Designing a minibinder for a Flavobacterium YARHG domain-containing protein

The starting design is an 80-residue minibinder that lays its fifth strand against a YARHG domain-containing protein from Flavobacterium, with support from nearby loops and its second helix. All structures and binding effects here are computed estimates that await experimental confirmation.

Target sequence, possibly one domain of the full protein: MPGIYPEASTRLLTFADVRGLTKWDLKIMRNEIYARYGYVFKTSDMNRYFNNQSWYHAQYENVDGFLNTYEKKNIAFIKKQE

Starting binder sequence: SAEEERLEAAEELKDYLLENGFEASLDENEDGEAVVVVKLEDGPLIFRYEDEDKVYSLFDEDGEFLAYIGTPEDAVLALS

The two are predicted to dock like this:
């Protein structure tokens, strides 16, 4: 799986996985989940970041239906840590 | 059973927190599920074991979800 944080798509994250990460790191971790499915980012910072990633290809305006159970829980968890 | 596993995980966490100087006790939530209540200066926090995911969920006294905690050792780190 591409990205810095592929674990966010494959297992449940815990406090140990996010301790010491900056707000930016957490935002990237959360948004990589969407980016791996080809989500079309609407904010300028995420658009710029992911368009510079060779593995990212914008495809869908909504990817919620692709998210697995871990990813849904991880998105909510990461957002609480931000 | 899920309830037996939850009680065992709660007892393990409570014992570890007590060993590490926290004021921890077993209690039951509104659904009759075993939980660990930790009394802190800013109010109590509540741990509930999730048998499917093998982690603790951490909540504030208003029931707001705060974090997933993988082990009793990580609970101590999160509370410190």
């Amino acid at each position: 799986m591409p990205g810095i944080y592929p674990e966010a798509s494959t297992r449940l994250l815990t406090f140990a996985d996010v301790r010491g990460l900056t707000k930016w790191d957490l935002k990237i971790m959360r948004n990589e989940i969407y980016a791996r499915y080809g989500y079309v980012f609407k904010t300028s910072d995420m658009n710029r970041y992911f368009n510079n990633q060779s593995w990212y290809h914008a495809q869908y305006e909504n990817v919620d239906g692709f998210l697995n159970t871990y990813e849904k829980k991880n998105i909510a968890f990461i957002k609480k840590q931000e | 059973s899920a309830e037996e596993e939850r009680l065992e995980a709660a007892e393990e966490l409570k014992d570890y927190l007590l060993e590490n100087g926290f004021e921890a006790s077993l209690d039951e939530n509104e659904d009759g599920e075993a939980v660990v209540v930790v009394k802190l200066e800013d109010g109590p926090l509540i741990f509930r074991y999730e048998d499917e995911d093998k982690v603790y969920s951490l909540f504030d006294e208003d029931g707001e979800f705060l974090a997933y905690i993988g082990t009793p050792e990580d609970a101590v780190l999160a509370l410190s």

At the center, binder Tyr68 rests against target Leu12, Thr14, Lys73 and Phe77, and its backbone hydrogen-bonds to that of target Phe15. Binder Asp53 and Val55 also meet Leu12, binder Phe65 and Ala67 lie against Phe77, and binder Ile69 and Ala78 contact Phe15. Salt bridges join binder Asp53 to target Lys73 and binder Glu64 to target Lys80, while the backbone of binder Leu66 hydrogen-bonds to target Gln81.

Every change below is made in the binder. Each variant is built on and compared with the template, the best design up to that point, which is initially the starting design.

Is a variant with asparagine in place of Asp74 likely to gain or lose affinity for the target?

Prediction: It is likely to lose a great deal. Asp74, in the second helix, only grazes target Phe15 and Ala16, yet its neutral counterpart leaves the binder without a reliable modelled placement. Such light contacts do not explain the result. The negative charge may matter, since the two side chains are nearly the same size.

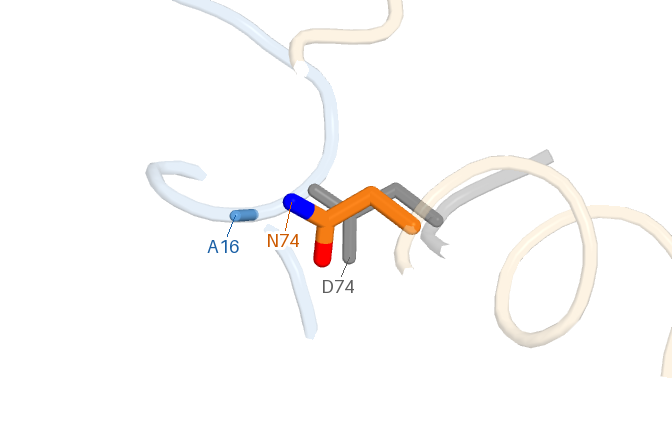
Asparagine in place of binder Asp74 near target Ala16, with the old side chain gray, the new one orange and target residues blue. Each close-up shows one of several predicted models, with close polar atoms joined by dashes; the description keeps to bonds found in a majority of the models.

How would serine in place of Glu64, leucine in place of Phe65 and tyrosine in place of Ala78 change engagement with the target?

Prediction: They weaken it. In the loop before the fifth strand, Glu64 loses its salt bridge to target Lys80 and Phe65 its contact with target Phe77; both replacements merely brush Lys80. In the second helix, Tyr78 meets target Phe15 as alanine does. Giving up a charge pair and an aromatic contact plausibly accounts for the decline, though the three changes cannot be separated.

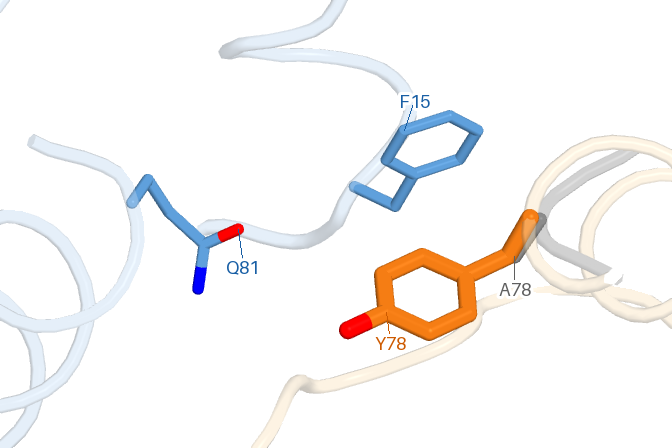
Tyrosine in place of binder Ala78, with target Phe15 and Gln81.

Does a variant with arginine in place of Val55, tryptophan in place of Glu64 and glutamate in place of Phe65 enhance binding?

Prediction: No, it reduces binding sharply, and no dependable complex emerges. In the template, Val55 on the fourth strand touches target Leu12, and Phe65 touches target Phe77. Both changes put charges beside hydrophobic partners, while tryptophan cannot replace the salt bridge from Glu64 to target Lys80. Any of these could contribute.

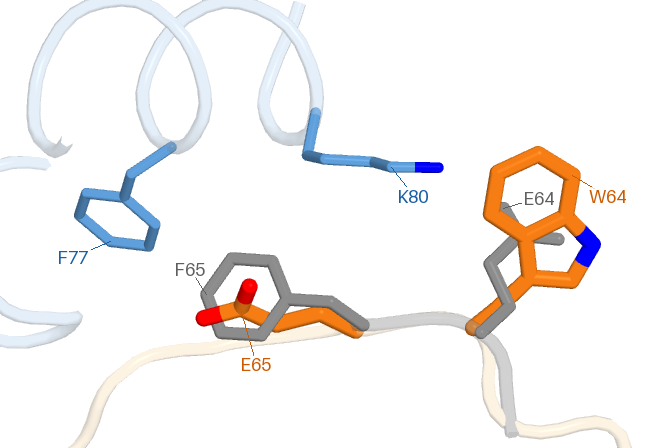
Tryptophan in place of binder Glu64 and glutamate in place of Phe65, laid onto the template's pose, with target Phe77 and Lys80.

Good or bad for binding: alanine in place of Asp53?

Prediction: Very bad. From its loop, Asp53 both leans on target Leu12 and pairs with target Lys73. With alanine, the binder has no convincing position on the target. Because this change is made alone, it suggests that the carboxylate is an important anchor. The starting design remains the template.

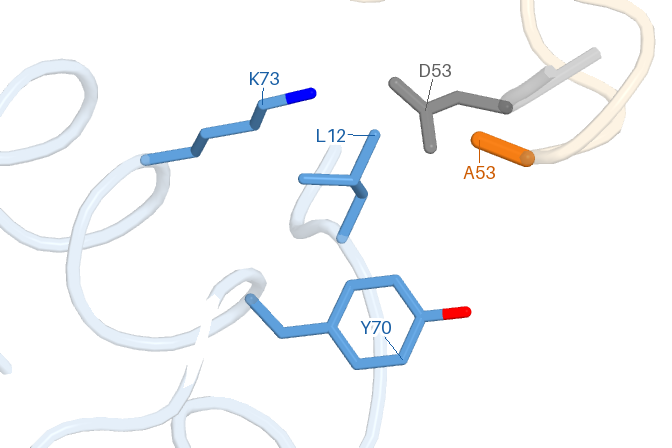
Alanine in place of binder Asp53, with target Leu12, Tyr70 and Lys73.

Is affinity likely to rise or fall with tyrosine in place of Leu66, arginine in place of Ile69 and valine in place of Ala78?

Prediction: It is likely to fall steeply, with the arrangement of the complex left uncertain. Leu66 reaches target Gln81 through its backbone, a bond tyrosine could in principle keep. Ile69 and Ala78 both contact target Phe15. A long, charged arginine may suit that hydrophobic neighborhood poorly, but no single change can be blamed.

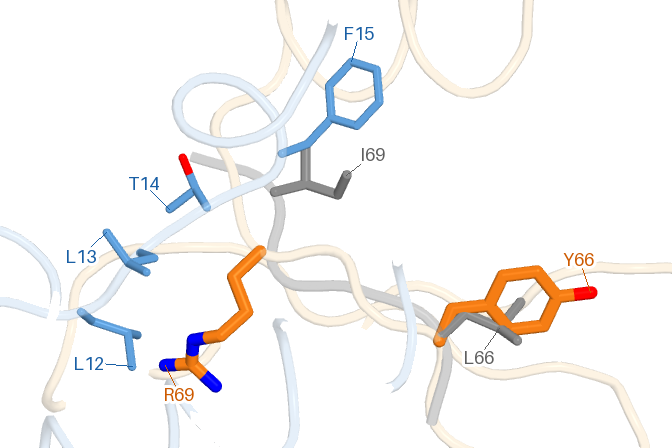
Tyrosine in place of binder Leu66 and arginine in place of Ile69, laid onto the template's pose, with target Leu12, Leu13, Thr14 and Phe15.

How would leucine in place of both Tyr68 and Ile69, together with isoleucine in place of Leu77, affect engagement?

Prediction: They weaken it greatly, and the binder finds no trustworthy fit. In the template, Tyr68 spreads its ring across target Leu12, Thr14, Lys73 and Phe77, and Ile69 contacts target Phe15. Binder Leu77, in the second helix, only skims target Phe15 and Arg19. Leucine may be unable to cover the surface that the flat ring does, although the altered branching at positions 69 and 77 could also matter.

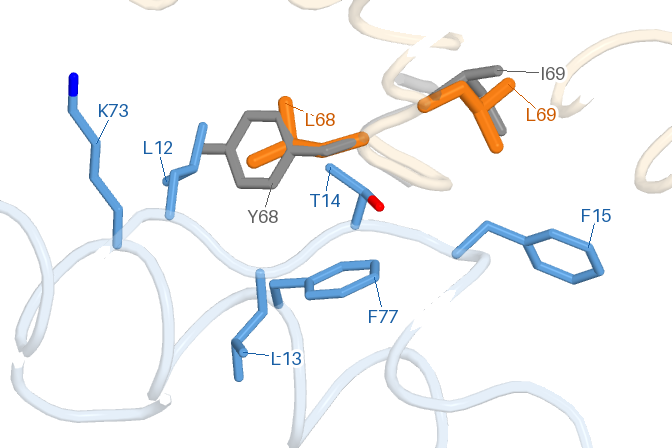
Leucine in place of binder Tyr68 and Ile69, laid onto the template's pose, with target Leu12, Leu13, Thr14, Phe15, Lys73 and Phe77.

Do tyrosine in place of Phe65, serine in place of Ala67 and methionine in place of Leu77 enhance binding?

Prediction: No, they reduce it severely, leaving no credible docked structure. Phe65 and Ala67 both sit against target Phe77, and each acquires a hydroxyl group. Burying a hydroxyl without a hydrogen-bond partner is costly, which may be the trouble here. The simultaneous change at binder Leu77, on the fringe of target Phe15 and Arg19, keeps that explanation tentative.

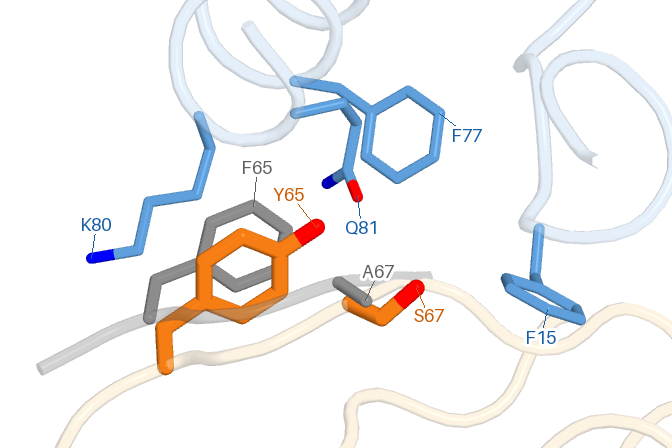
Serine in place of binder Ala67 and tyrosine in place of Phe65, with target Phe15, Phe77, Lys80 and Gln81.

Good or bad for binding: valine in place of Leu66, phenylalanine in place of Tyr68 and valine in place of Ala78?

Prediction: Good. Val66 preserves the backbone bond to target Gln81. Phe68 keeps the contacts of tyrosine with target Leu12, Thr14, Lys73 and Phe77, as well as the backbone bond to Phe15, and Val78 still meets that target phenylalanine. Elsewhere, binder Asp74 settles against Phe15 while Ile69 loses its contact there.

With so similar a set of partners, the gain may come from a better hydrophobic fit, or from valine's preference for strands at position 66. This comparison cannot apportion the credit. All three changes are carried forward as the new template.

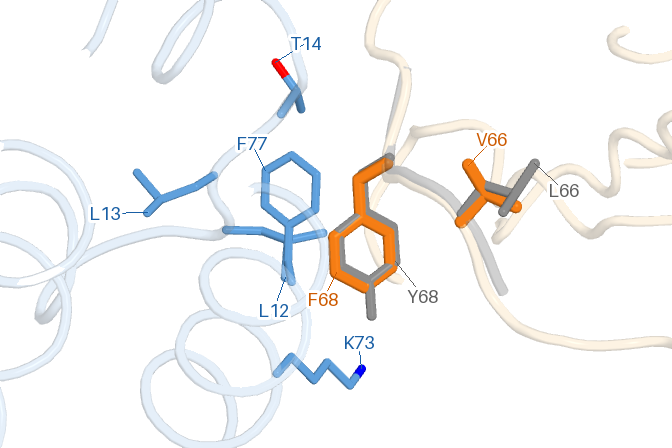
Phenylalanine in place of binder Tyr68 and valine in place of Leu66, with target Leu12, Leu13, Thr14, Lys73 and Phe77.

Is a variant with tyrosine in place of Phe68 likely to gain or lose affinity?

Prediction: It is likely to lose affinity. The restored tyrosine has the same target partners as phenylalanine, and binder Asp74 even gains a salt bridge to target Arg19, so the contacts alone do not explain the loss. The reversal does isolate the hydroxyl, suggesting that this spot between target Leu12 and Phe77 prefers a wholly nonpolar ring. Phe68 stays.

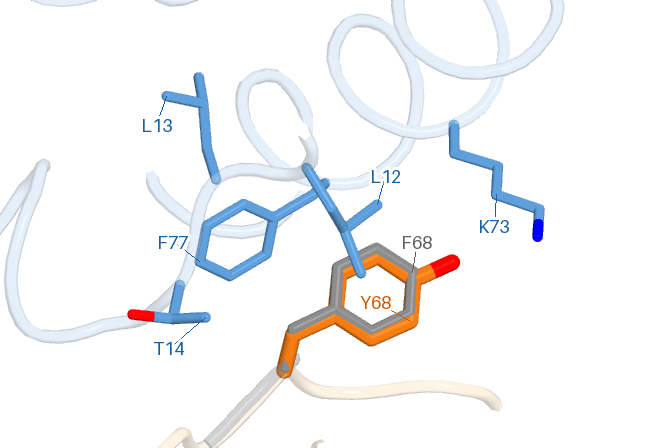
Tyrosine in place of binder Phe68, with target Leu12, Leu13, Thr14, Lys73 and Phe77.

What would isoleucine in place of Phe65, alanine in place of Gly70 and tyrosine in place of Asp74 do to engagement?

Prediction: They weaken it drastically, and the modelled complex becomes unreliable. The variant removes the ring that meets target Phe77, adds a methyl group to a loop glycine just within reach of target Thr14, and swaps the acid beside target Phe15 for a bulky aromatic. The result agrees with the earlier sensitivity of Asp74, though crowding or loop strain could also play a part.

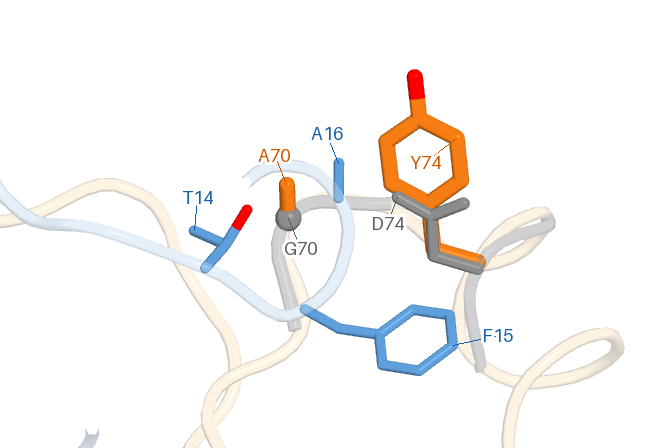
Tyrosine in place of binder Asp74 and alanine in place of Gly70, laid onto the template's pose, with target Thr14, Phe15 and Ala16.

Does a variant with aspartate in place of Glu64, tyrosine in place of Phe65 and glutamate in place of Val78 enhance binding?

Prediction: No, it reduces binding heavily, with no well-defined placement on the target. Aspartate keeps the charge of Glu64 but has less reach toward target Lys80. Tyrosine again brings a hydroxyl near target Phe77, and glutamate puts a charge where valine rests on target Phe15. Each is a plausible liability, and their shares are unknown.

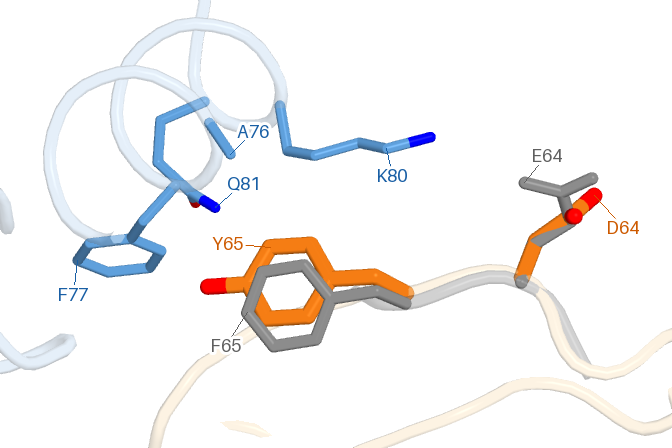
Tyrosine in place of binder Phe65 and aspartate in place of Glu64, laid onto the template's pose, with target Ala76, Phe77, Lys80 and Gln81.

Good or bad for binding: glutamine in place of Val66?

Prediction: Good. This fifth-strand position makes the same backbone hydrogen bond to target Gln81 before and after, so no new contact accounts for the improvement. Perhaps a flexible, polar side chain is more comfortable here than a hydrophobic one. Gln66 joins Phe68 and Val78 in the template.

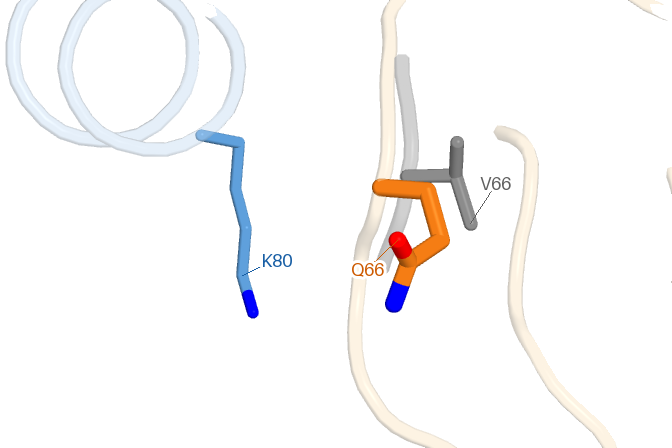
Glutamine in place of binder Val66, with target Lys80.

Is affinity likely to grow or shrink with leucine in place of Val55, glutamate in place of Phe65 and alanine in place of Leu77?

Prediction: It is likely to shrink dramatically, and no firm binding arrangement appears. In this template, Val55 contacts target Leu12 and Thr14, Phe65 contacts target Phe77, and binder Leu77 now rests on target Phe15. Enlarging the first, charging the second and trimming the third may disturb hydrophobic packing across the site.

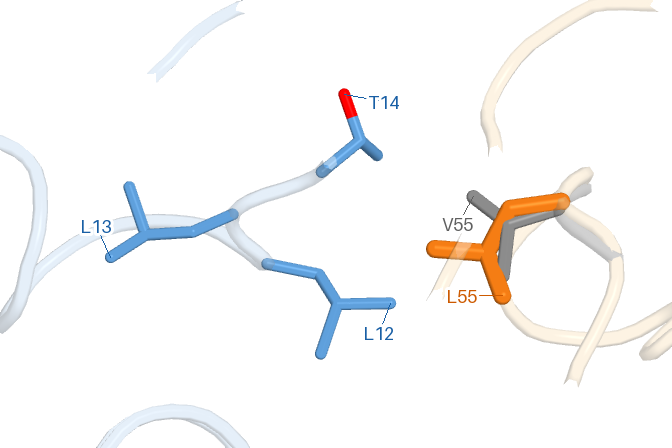
Leucine in place of binder Val55, laid onto the template's pose, with target Leu12, Leu13 and Thr14.

How would asparagine in place of Ile69 change engagement with the target?

Prediction: It weakens engagement greatly, leaving the binder's position in doubt. By now Ile69 makes only glancing contact with target Thr14, too little to explain the effect. Isoleucine is hydrophobic and favors strands, whereas asparagine is polar and does not, so the residue may serve to hold the fifth strand in shape next to Phe68.

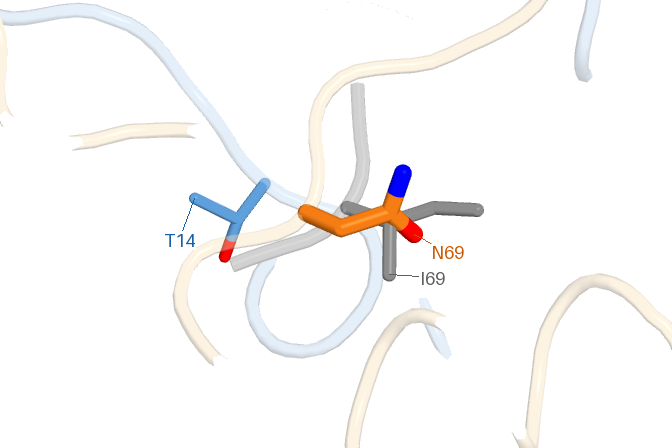
Asparagine in place of binder Ile69, with target Thr14.

Do lysine in place of Asp53, asparagine in place of Ala67 and histidine in place of Leu77 enhance binding?

Prediction: No, they reduce it sharply, and the variant has no believable docking. Lysine puts a positive charge where aspartate pairs with target Lys73, inviting repulsion. The other changes bring polar groups to positions that contact target Phe77 and Phe15, respectively. All three look chemically mismatched, though their effects are not separated.

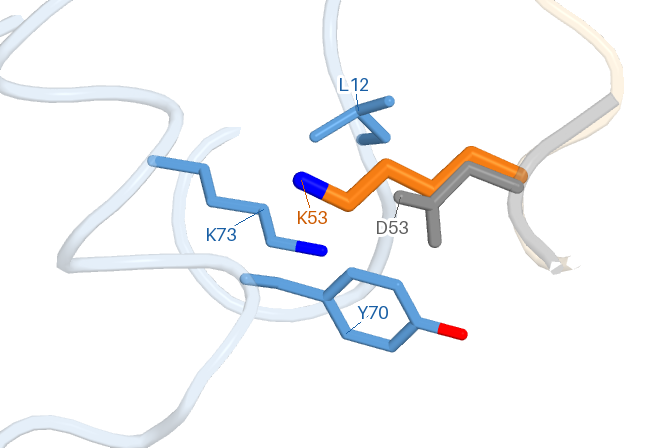
Lysine in place of binder Asp53, laid onto the template's pose, with target Leu12, Tyr70 and Lys73.

Good or bad for binding: leucine in place of Ile69?

Prediction: Bad, though less damaging than asparagine. Leucine makes contact with target Phe15, where isoleucine only grazes target Thr14, but the added contact does not pay off. Taken together, the variants at this position suggest that both hydrophobicity and isoleucine's branching close to the backbone help support the strand.

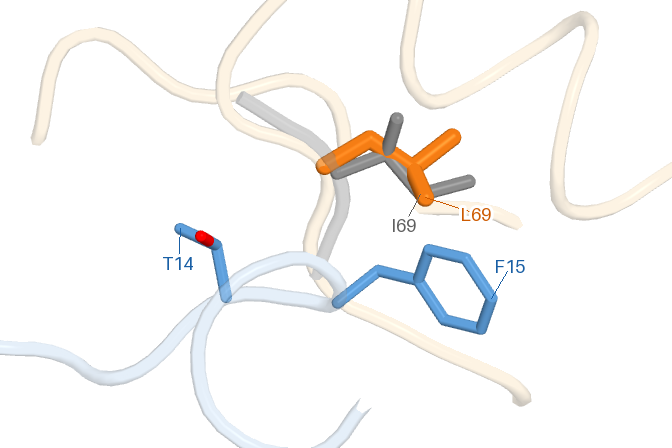
Leucine in place of binder Ile69, with target Thr14 and Phe15.

Is a variant with isoleucine in place of Asp53 likely to gain or lose affinity?

Prediction: It is likely to lose much of its affinity, with no reliable complex to inspect. Isoleucine could in principle lie against target Leu12 as aspartate does, but it cannot form the salt bridge to target Lys73. Alongside the alanine and lysine variants, this points to a need for negative charge at this loop position.

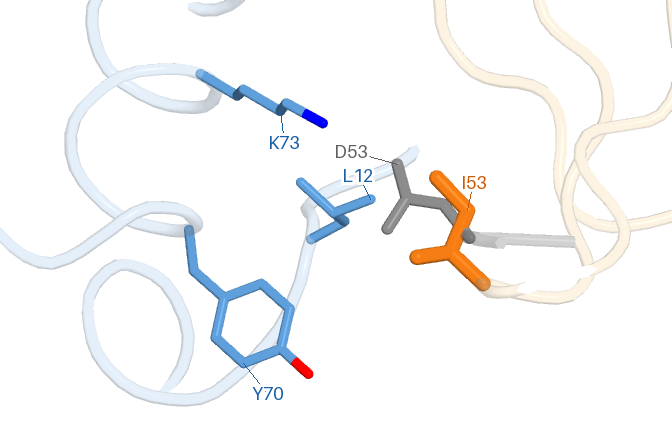
Isoleucine in place of binder Asp53, with target Leu12, Tyr70 and Lys73.

The best design overall carries glutamine in place of Leu66, phenylalanine in place of Tyr68 and valine in place of Ala78. It is predicted to bind far better than the starting design, and its interface is modelled with confidence.

Final binder sequence: SAEEERLEAAEELKDYLLENGFEASLDENEDGEAVVVVKLEDGPLIFRYEDEDKVYSLFDEDGEFQAFIGTPEDAVLVLS

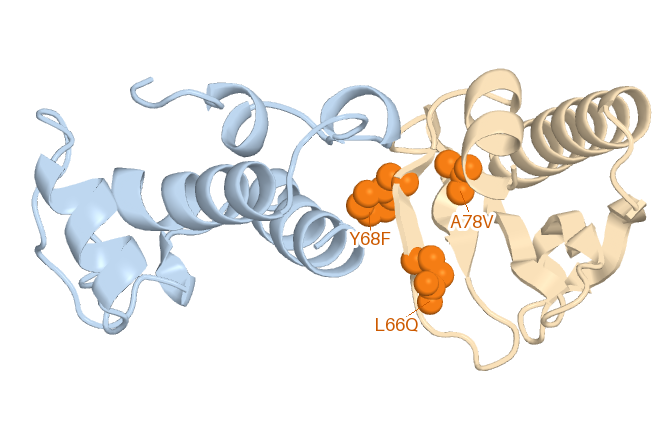
The whole final complex, with the target pale blue, the binder pale orange and the side chains that differ from the start as orange spheres.

For this target, the predictions favor a hydrophobic center presented on a strand. Binder position 68 does best with phenylalanine, covering target Leu12, Thr14, Lys73 and Phe77 while its backbone bonds to Phe15. Position 66 adds a backbone bond to target Gln81, with glutamine preferred over valine. Around this center, binder Val55 meets target Leu12 and Thr14, binder Phe65 and Ala67 meet target Phe77, and binder Leu77 and Val78 meet target Phe15. These positions appear to suit nonpolar side chains, although they are only varied in combination.

The predictions also favor acids facing the target's lysines: clearly Asp53 opposite Lys73, and more tentatively Glu64 opposite Lys80. Binder Asp74, beside target Phe15, and Ile69, within the strand, are best kept even where their contacts look minor. The predictions advise against removing those acids, adding a hydroxyl at position 68, placing polar or charged groups against the target's two phenylalanines where the binder now has nonpolar ones, and assuming that an extra contact means higher predicted affinity.